Researcher: The target is a YgiT-type zinc finger protein from a Candidatus Woesearchaeota archaeon, possibly just one domain of it: MIKCYECGKGNLLKKQAEYRQYDILIGKFPAEVCSKCGEVFFSSESVDKIEEKLKKKNLWGLGSQTTIGTSGNSLDIKLGKKLVEFFDLQKGQRVIIEPKSSNRFEVEIVK

The starting binder is a nanobody, numbered sequentially along its chain: QVQLVESGGGLVQAGDSLRVSCAGSGFTFFRYLMGWFRQAPGKEREFVASINTDGRTDYADSVRGRFTISRDNAESMMYLQMNSLKPEDTAVYYCAARIDLGRPRLYPISIKYWGQGTQVTVSS

What is the site like?

Modeller: The target offers helix residues S44, V47, D48, I50, E51 and L54, strand residues Y19, E32, E39 and F41, and loop residues including Y5, E6, F42, W60 and G63 to Q65. Every structure and binding effect here is a prediction, not an experimental finding.

Researcher: The first step combines R31S in the binder's CDR1, T57I and D58N in CDR2, and R103G in CDR3. How does affinity respond?

Modeller: The starting design has no reliable pose, so its contacts are unknown. Predicted affinity increases, making this the current lead. None of the new residues keeps steady contact with the target, so the benefit may be indirect, and no single mutation can take the credit.

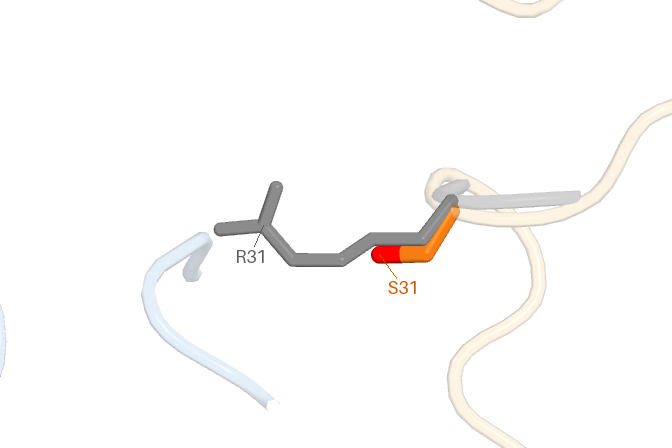
R31S, with the old binder laid onto the new pose, the old side chain gray and the new orange; target residues, blue in close-ups, are too distant to appear. Only one of the repeated predictions is pictured each time, with dashes for its possible hydrogen bonds; the text counts only contacts that most of the models share.

Researcher: Y107R, in CDR3: gain, loss or wash?

Modeller: The tyrosine rests on the target's Y5, E6 and F41 and hydrogen-bonds to E6. A predicted loss, with no dependable pose left. Arginine could pair with glutamate, but probably cannot replace a ring lying against aromatic neighbours.

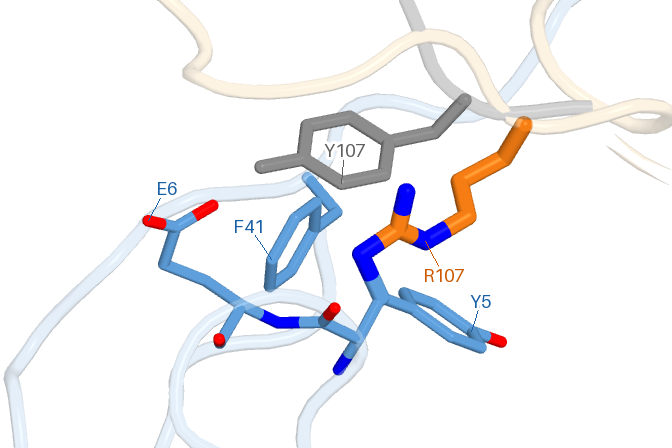
Y107R beside target Y5, E6 and F41.

Researcher: How do Y32W and Y107G together alter recognition?

Modeller: Binder Y32, in CDR1, only grazes target E51 and W60, while Y107 sits as before. Modelled recognition worsens and the pose becomes uncertain. Removing the Y107 ring is a plausible cause, though the bulkier tryptophan may contribute.

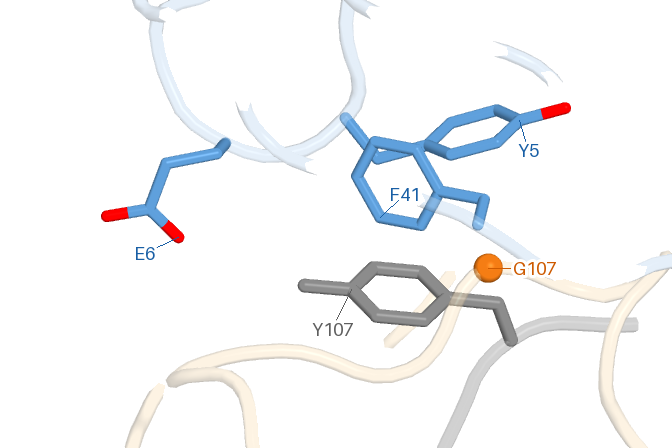
Y107G beside target Y5, E6 and F41.

Researcher: Do R98N and P108L, both in CDR3, tend to improve or spoil binding?

Modeller: Neither old residue touches the target consistently. The pair is predicted to improve it, and both are carried forward. N98 meets target V47, while L108 makes no lasting contact. Binder L101 shifts from target V47 and I50 to F42, and binder S110 gains a hydrogen bond to the F42 backbone. The loop seems to settle differently, through either mutation or both.

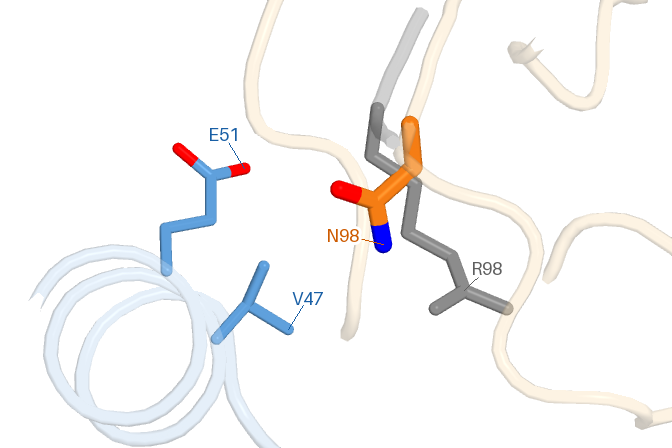
R98N with target V47 and E51.

Researcher: Which way does binding move with F30M and D54R?

Modeller: Binder F30, in CDR1, lies along target G63, S64 and Q65, and D54, in CDR2, brushes target R104. Downward, in the prediction. M30 keeps G63 and S64 but loses Q65, although binder L101 regains target I50. R54 still brushes R104, now with like charges. Either poorer coverage or repulsion could be responsible.

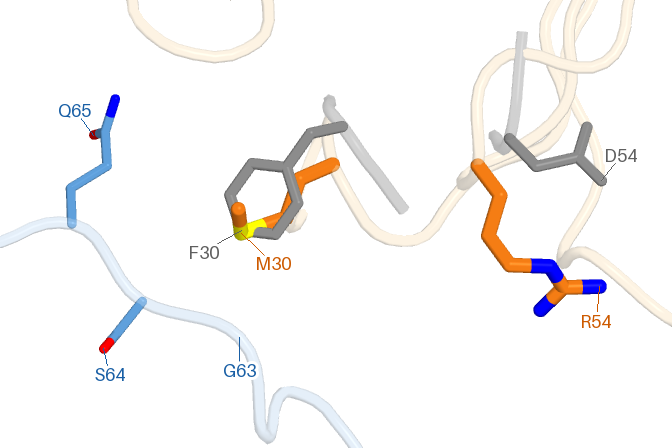
F30M and D54R, with target G63, S64 and Q65.

Researcher: Does I111M retain, exceed or fall short of the current lead's binding?

Modeller: This CDR3 isoleucine hardly reaches target S44. The variant is predicted to exceed it and becomes the current lead. Methionine is just as peripheral, but binder L101 recovers target V47. Perhaps an unbranched side chain lets the loop fit more closely.

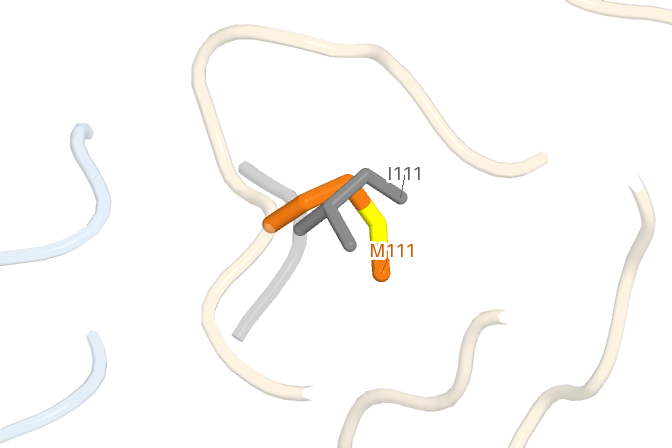
I111M, with no target residue near enough to draw.

Researcher: What is the effect of R105N on affinity?

Modeller: In CDR3, R105 forms a salt bridge with target E6 and a hydrogen bond to the target's Y5 backbone. Predicted affinity decreases sharply, and no reliable pose remains. Asparagine probably lacks the reach and charge to serve both partners.

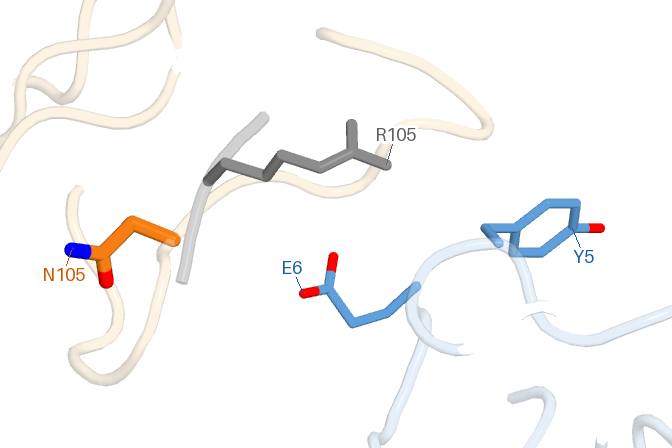
R105N laid onto the earlier pose, near target Y5 and E6.

Researcher: A quick check on Y32I?

Modeller: In the current lead, Y32 leans on target W60. A large predicted loss, leaving the placement uncertain. A short, branched side chain presumably meets tryptophan less well than a flat ring does.

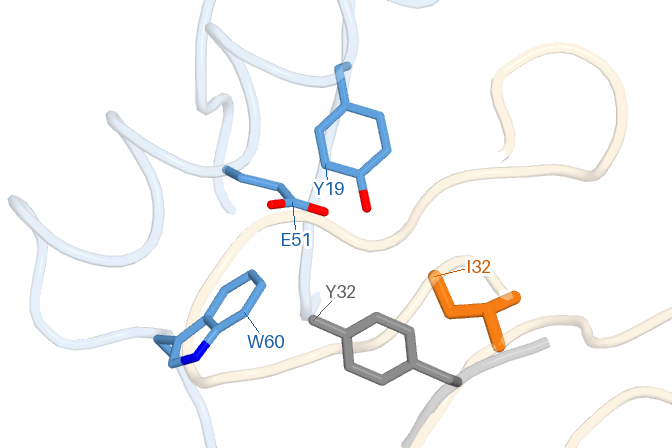
Y32I laid onto the earlier pose, near target Y19, E51 and W60.

Researcher: And how does Y32F change recognition, starting from that same contact with W60?

Modeller: Predicted recognition improves, and this becomes the current lead. F32 stays on W60; binder T28 gains target G61, while binder I99 leaves target E51. Together with Y32I, this suggests that the ring matters and the position does better without the hydroxyl.

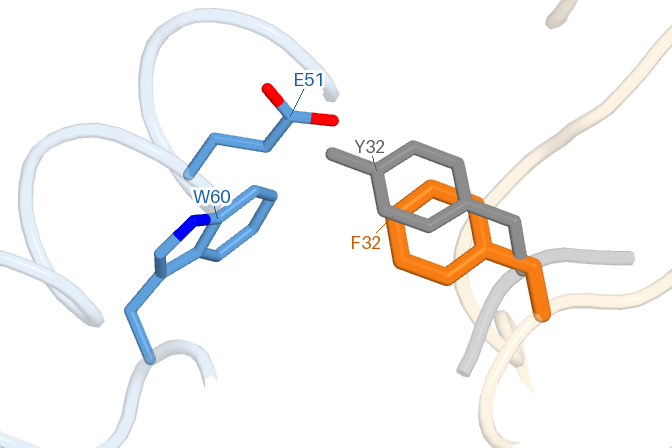
Y32F beside target E51 and W60.

Researcher: Would F30Y help or spoil binding? The phenylalanine still covers target G63 to Q65.

Modeller: It is expected to spoil it. Y30 touches G63 and S64 and hydrogen-bonds to their backbone, but loses Q65, as methionine did. Binder T28 also leaves target G61, and binder K112 leaves target V47. The new hydrogen bonds apparently do not repay the lost packing.

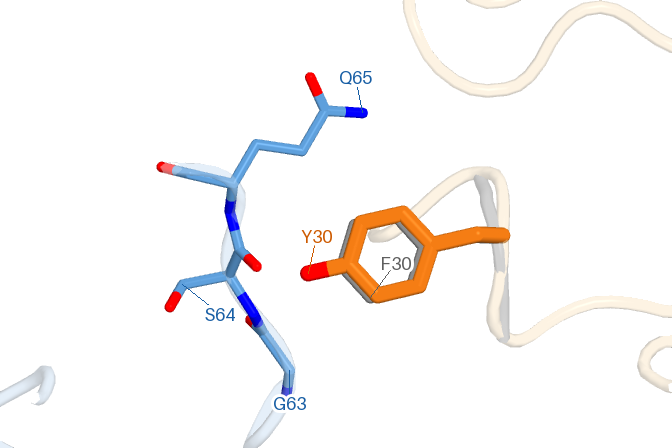
F30Y against target G63, S64 and Q65.

Researcher: Where does I109A take binding?

Modeller: I109, in CDR3, sits against target Y5 and makes a backbone-to-backbone hydrogen bond with target S44. Computed binding moves downward. Alanine still touches Y5, but the hydrogen bond disappears. Binder T28 slides from target G61 to G63, and binder I99 regains target E51. Isoleucine's bulk may hold the backbone in position for that bond.

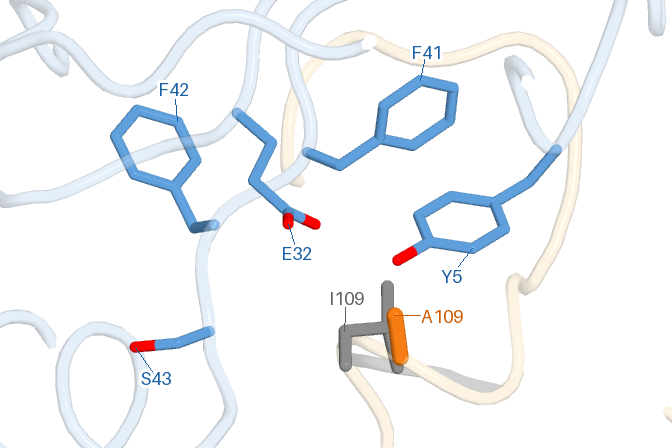
I109A among target Y5, E32, F41, F42 and S43.

Researcher: How does G102S compare with the current lead?

Modeller: This CDR3 glycine only skims target E39. The variant is predicted to fall far short, with no trustworthy pose. Contacts do not explain that; the loop may need a backbone shape that glycine adopts more easily.

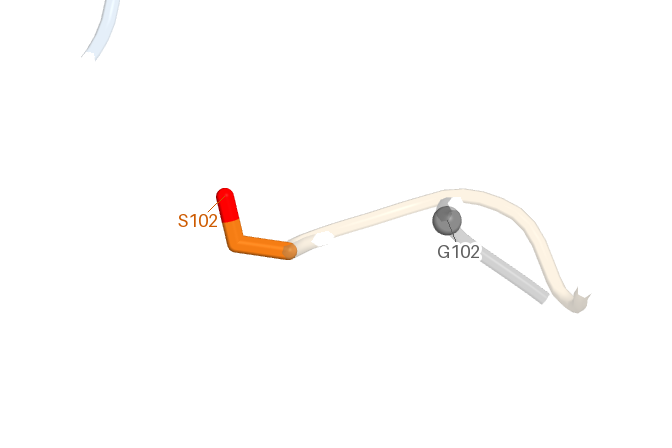
G102S laid onto the earlier pose, with no target residue close enough to show.

Researcher: What do D100Y and P104M, in CDR3, do to affinity?

Modeller: The backbone of binder D100 hydrogen-bonds to target Y19, and P104 rests on target E39. Predicted affinity drops steeply, and the binder has no clear placement. Added bulk or the loss of proline's rigidity could distort the loop, but the two cannot be separated.

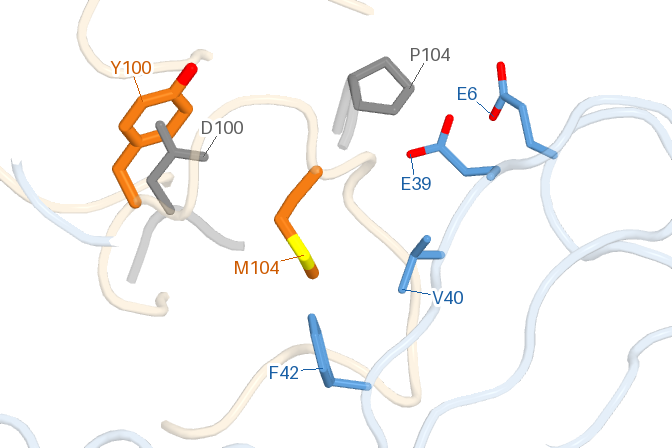
P104M and D100Y laid onto the earlier pose, with target E6, E39, V40 and F42.

Researcher: F30T, F32M, Y107H and I109K together: gain, loss or wash?

Modeller: Binder F30 covers target G63 to Q65, F32 meets W60, Y107 engages Y5, E6 and F41, and I109 engages Y5 and S44. A heavy predicted loss, without a settled pose. Both CDR1 and CDR3 probably lose packing, though no one mutation can be blamed.

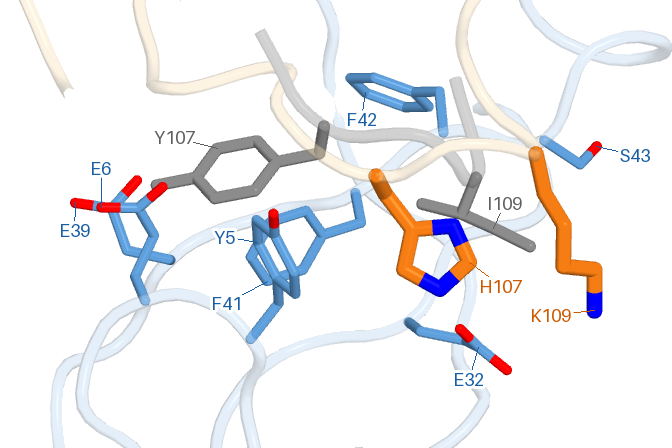
Y107H and I109K near target Y5, E6, F41 and F42.

Researcher: How does Y107K alone affect recognition? The tyrosine has those same partners.

Modeller: Modelled recognition worsens greatly. Lysine keeps only target Y5. Binder R105 loses its salt bridge to target E6, and binder I109 and T28 come off target Y5 and G61. As with arginine, positive charge seems a poor substitute for a ring that may also brace its neighbours.

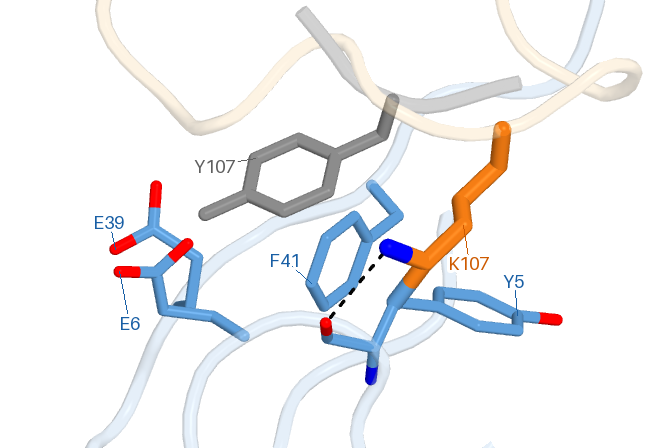
Y107K with target Y5, E6, E39 and F41.

Researcher: Does I99F tend to improve or spoil binding?

Modeller: This CDR3 isoleucine nestles against target W60. The prediction is that the mutation spoils it. F99 reaches target V47, I50, E51 and L54 as well as W60, but binder L101 loses target F42 and binder T28 loses G61. The larger residue may gain its contacts by displacing others.

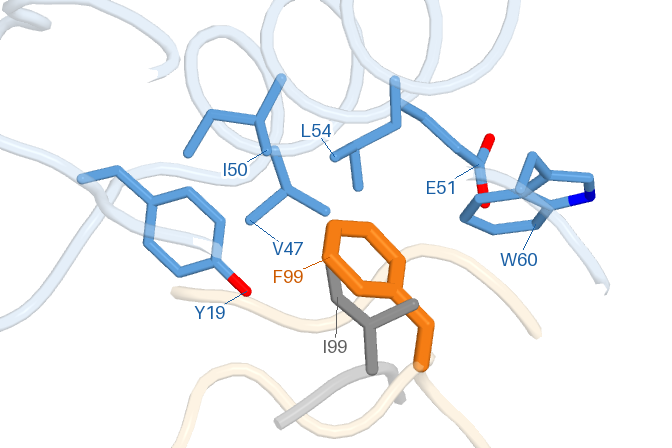
I99F among target Y19, V47, I50, E51, L54 and W60.

Researcher: Which design is best overall?

Modeller: The one reached with Y32F, which also carries R31S, T57I, D58N, R98N, R103G, P108L and I111M. It is predicted to bind far better than the start, with a confidently modelled interface: QVQLVESGGGLVQAGDSLRVSCAGSGFTFFSFLMGWFRQAPGKEREFVASINTDGRINYADSVRGRFTISRDNAESMMYLQMNSLKPEDTAVYYCAANIDLGGPRLYLISMKYWGQGTQVTVSS

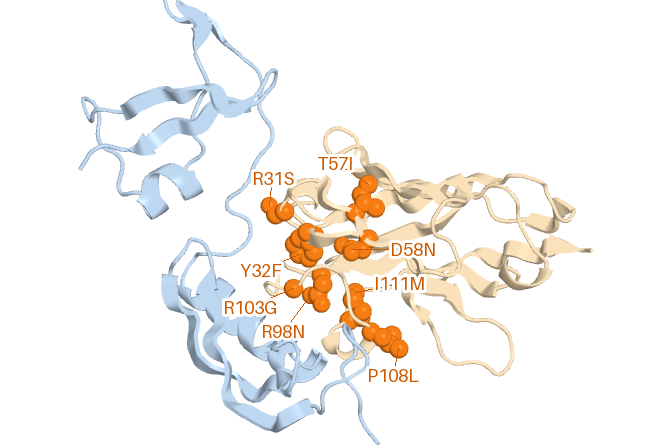
The final complex, with the target pale blue, the binder pale orange and side chains that differ from the start as orange spheres.

Researcher: So what does this target want from a binder?

Modeller: The predictions favor a CDR3 that meets the target's Y5, E6 and F41 patch with tyrosine at 107, a long, positive arginine at 105 and a bulky isoleucine at 109. Around target W60 they favor phenylalanine at binder position 32 and isoleucine at 99, with another phenylalanine at 30 along target G63 to Q65.

Other modelled contacts are not tested individually: binder L101 on target Y19, F42 and V47, binder K112 forming salt bridges with target D48 and E51, and binder Y113 hydrogen-bonding to E51.

The predictions favor keeping glycine at binder position 102 and, less certainly, D100 and P104. They argue against positive charge at 107, shorter side chains at 105 or 109, hydroxyls on the rings at 30 and 32, and a ring at 99, where extra contacts appear to cost the neighbours their fit.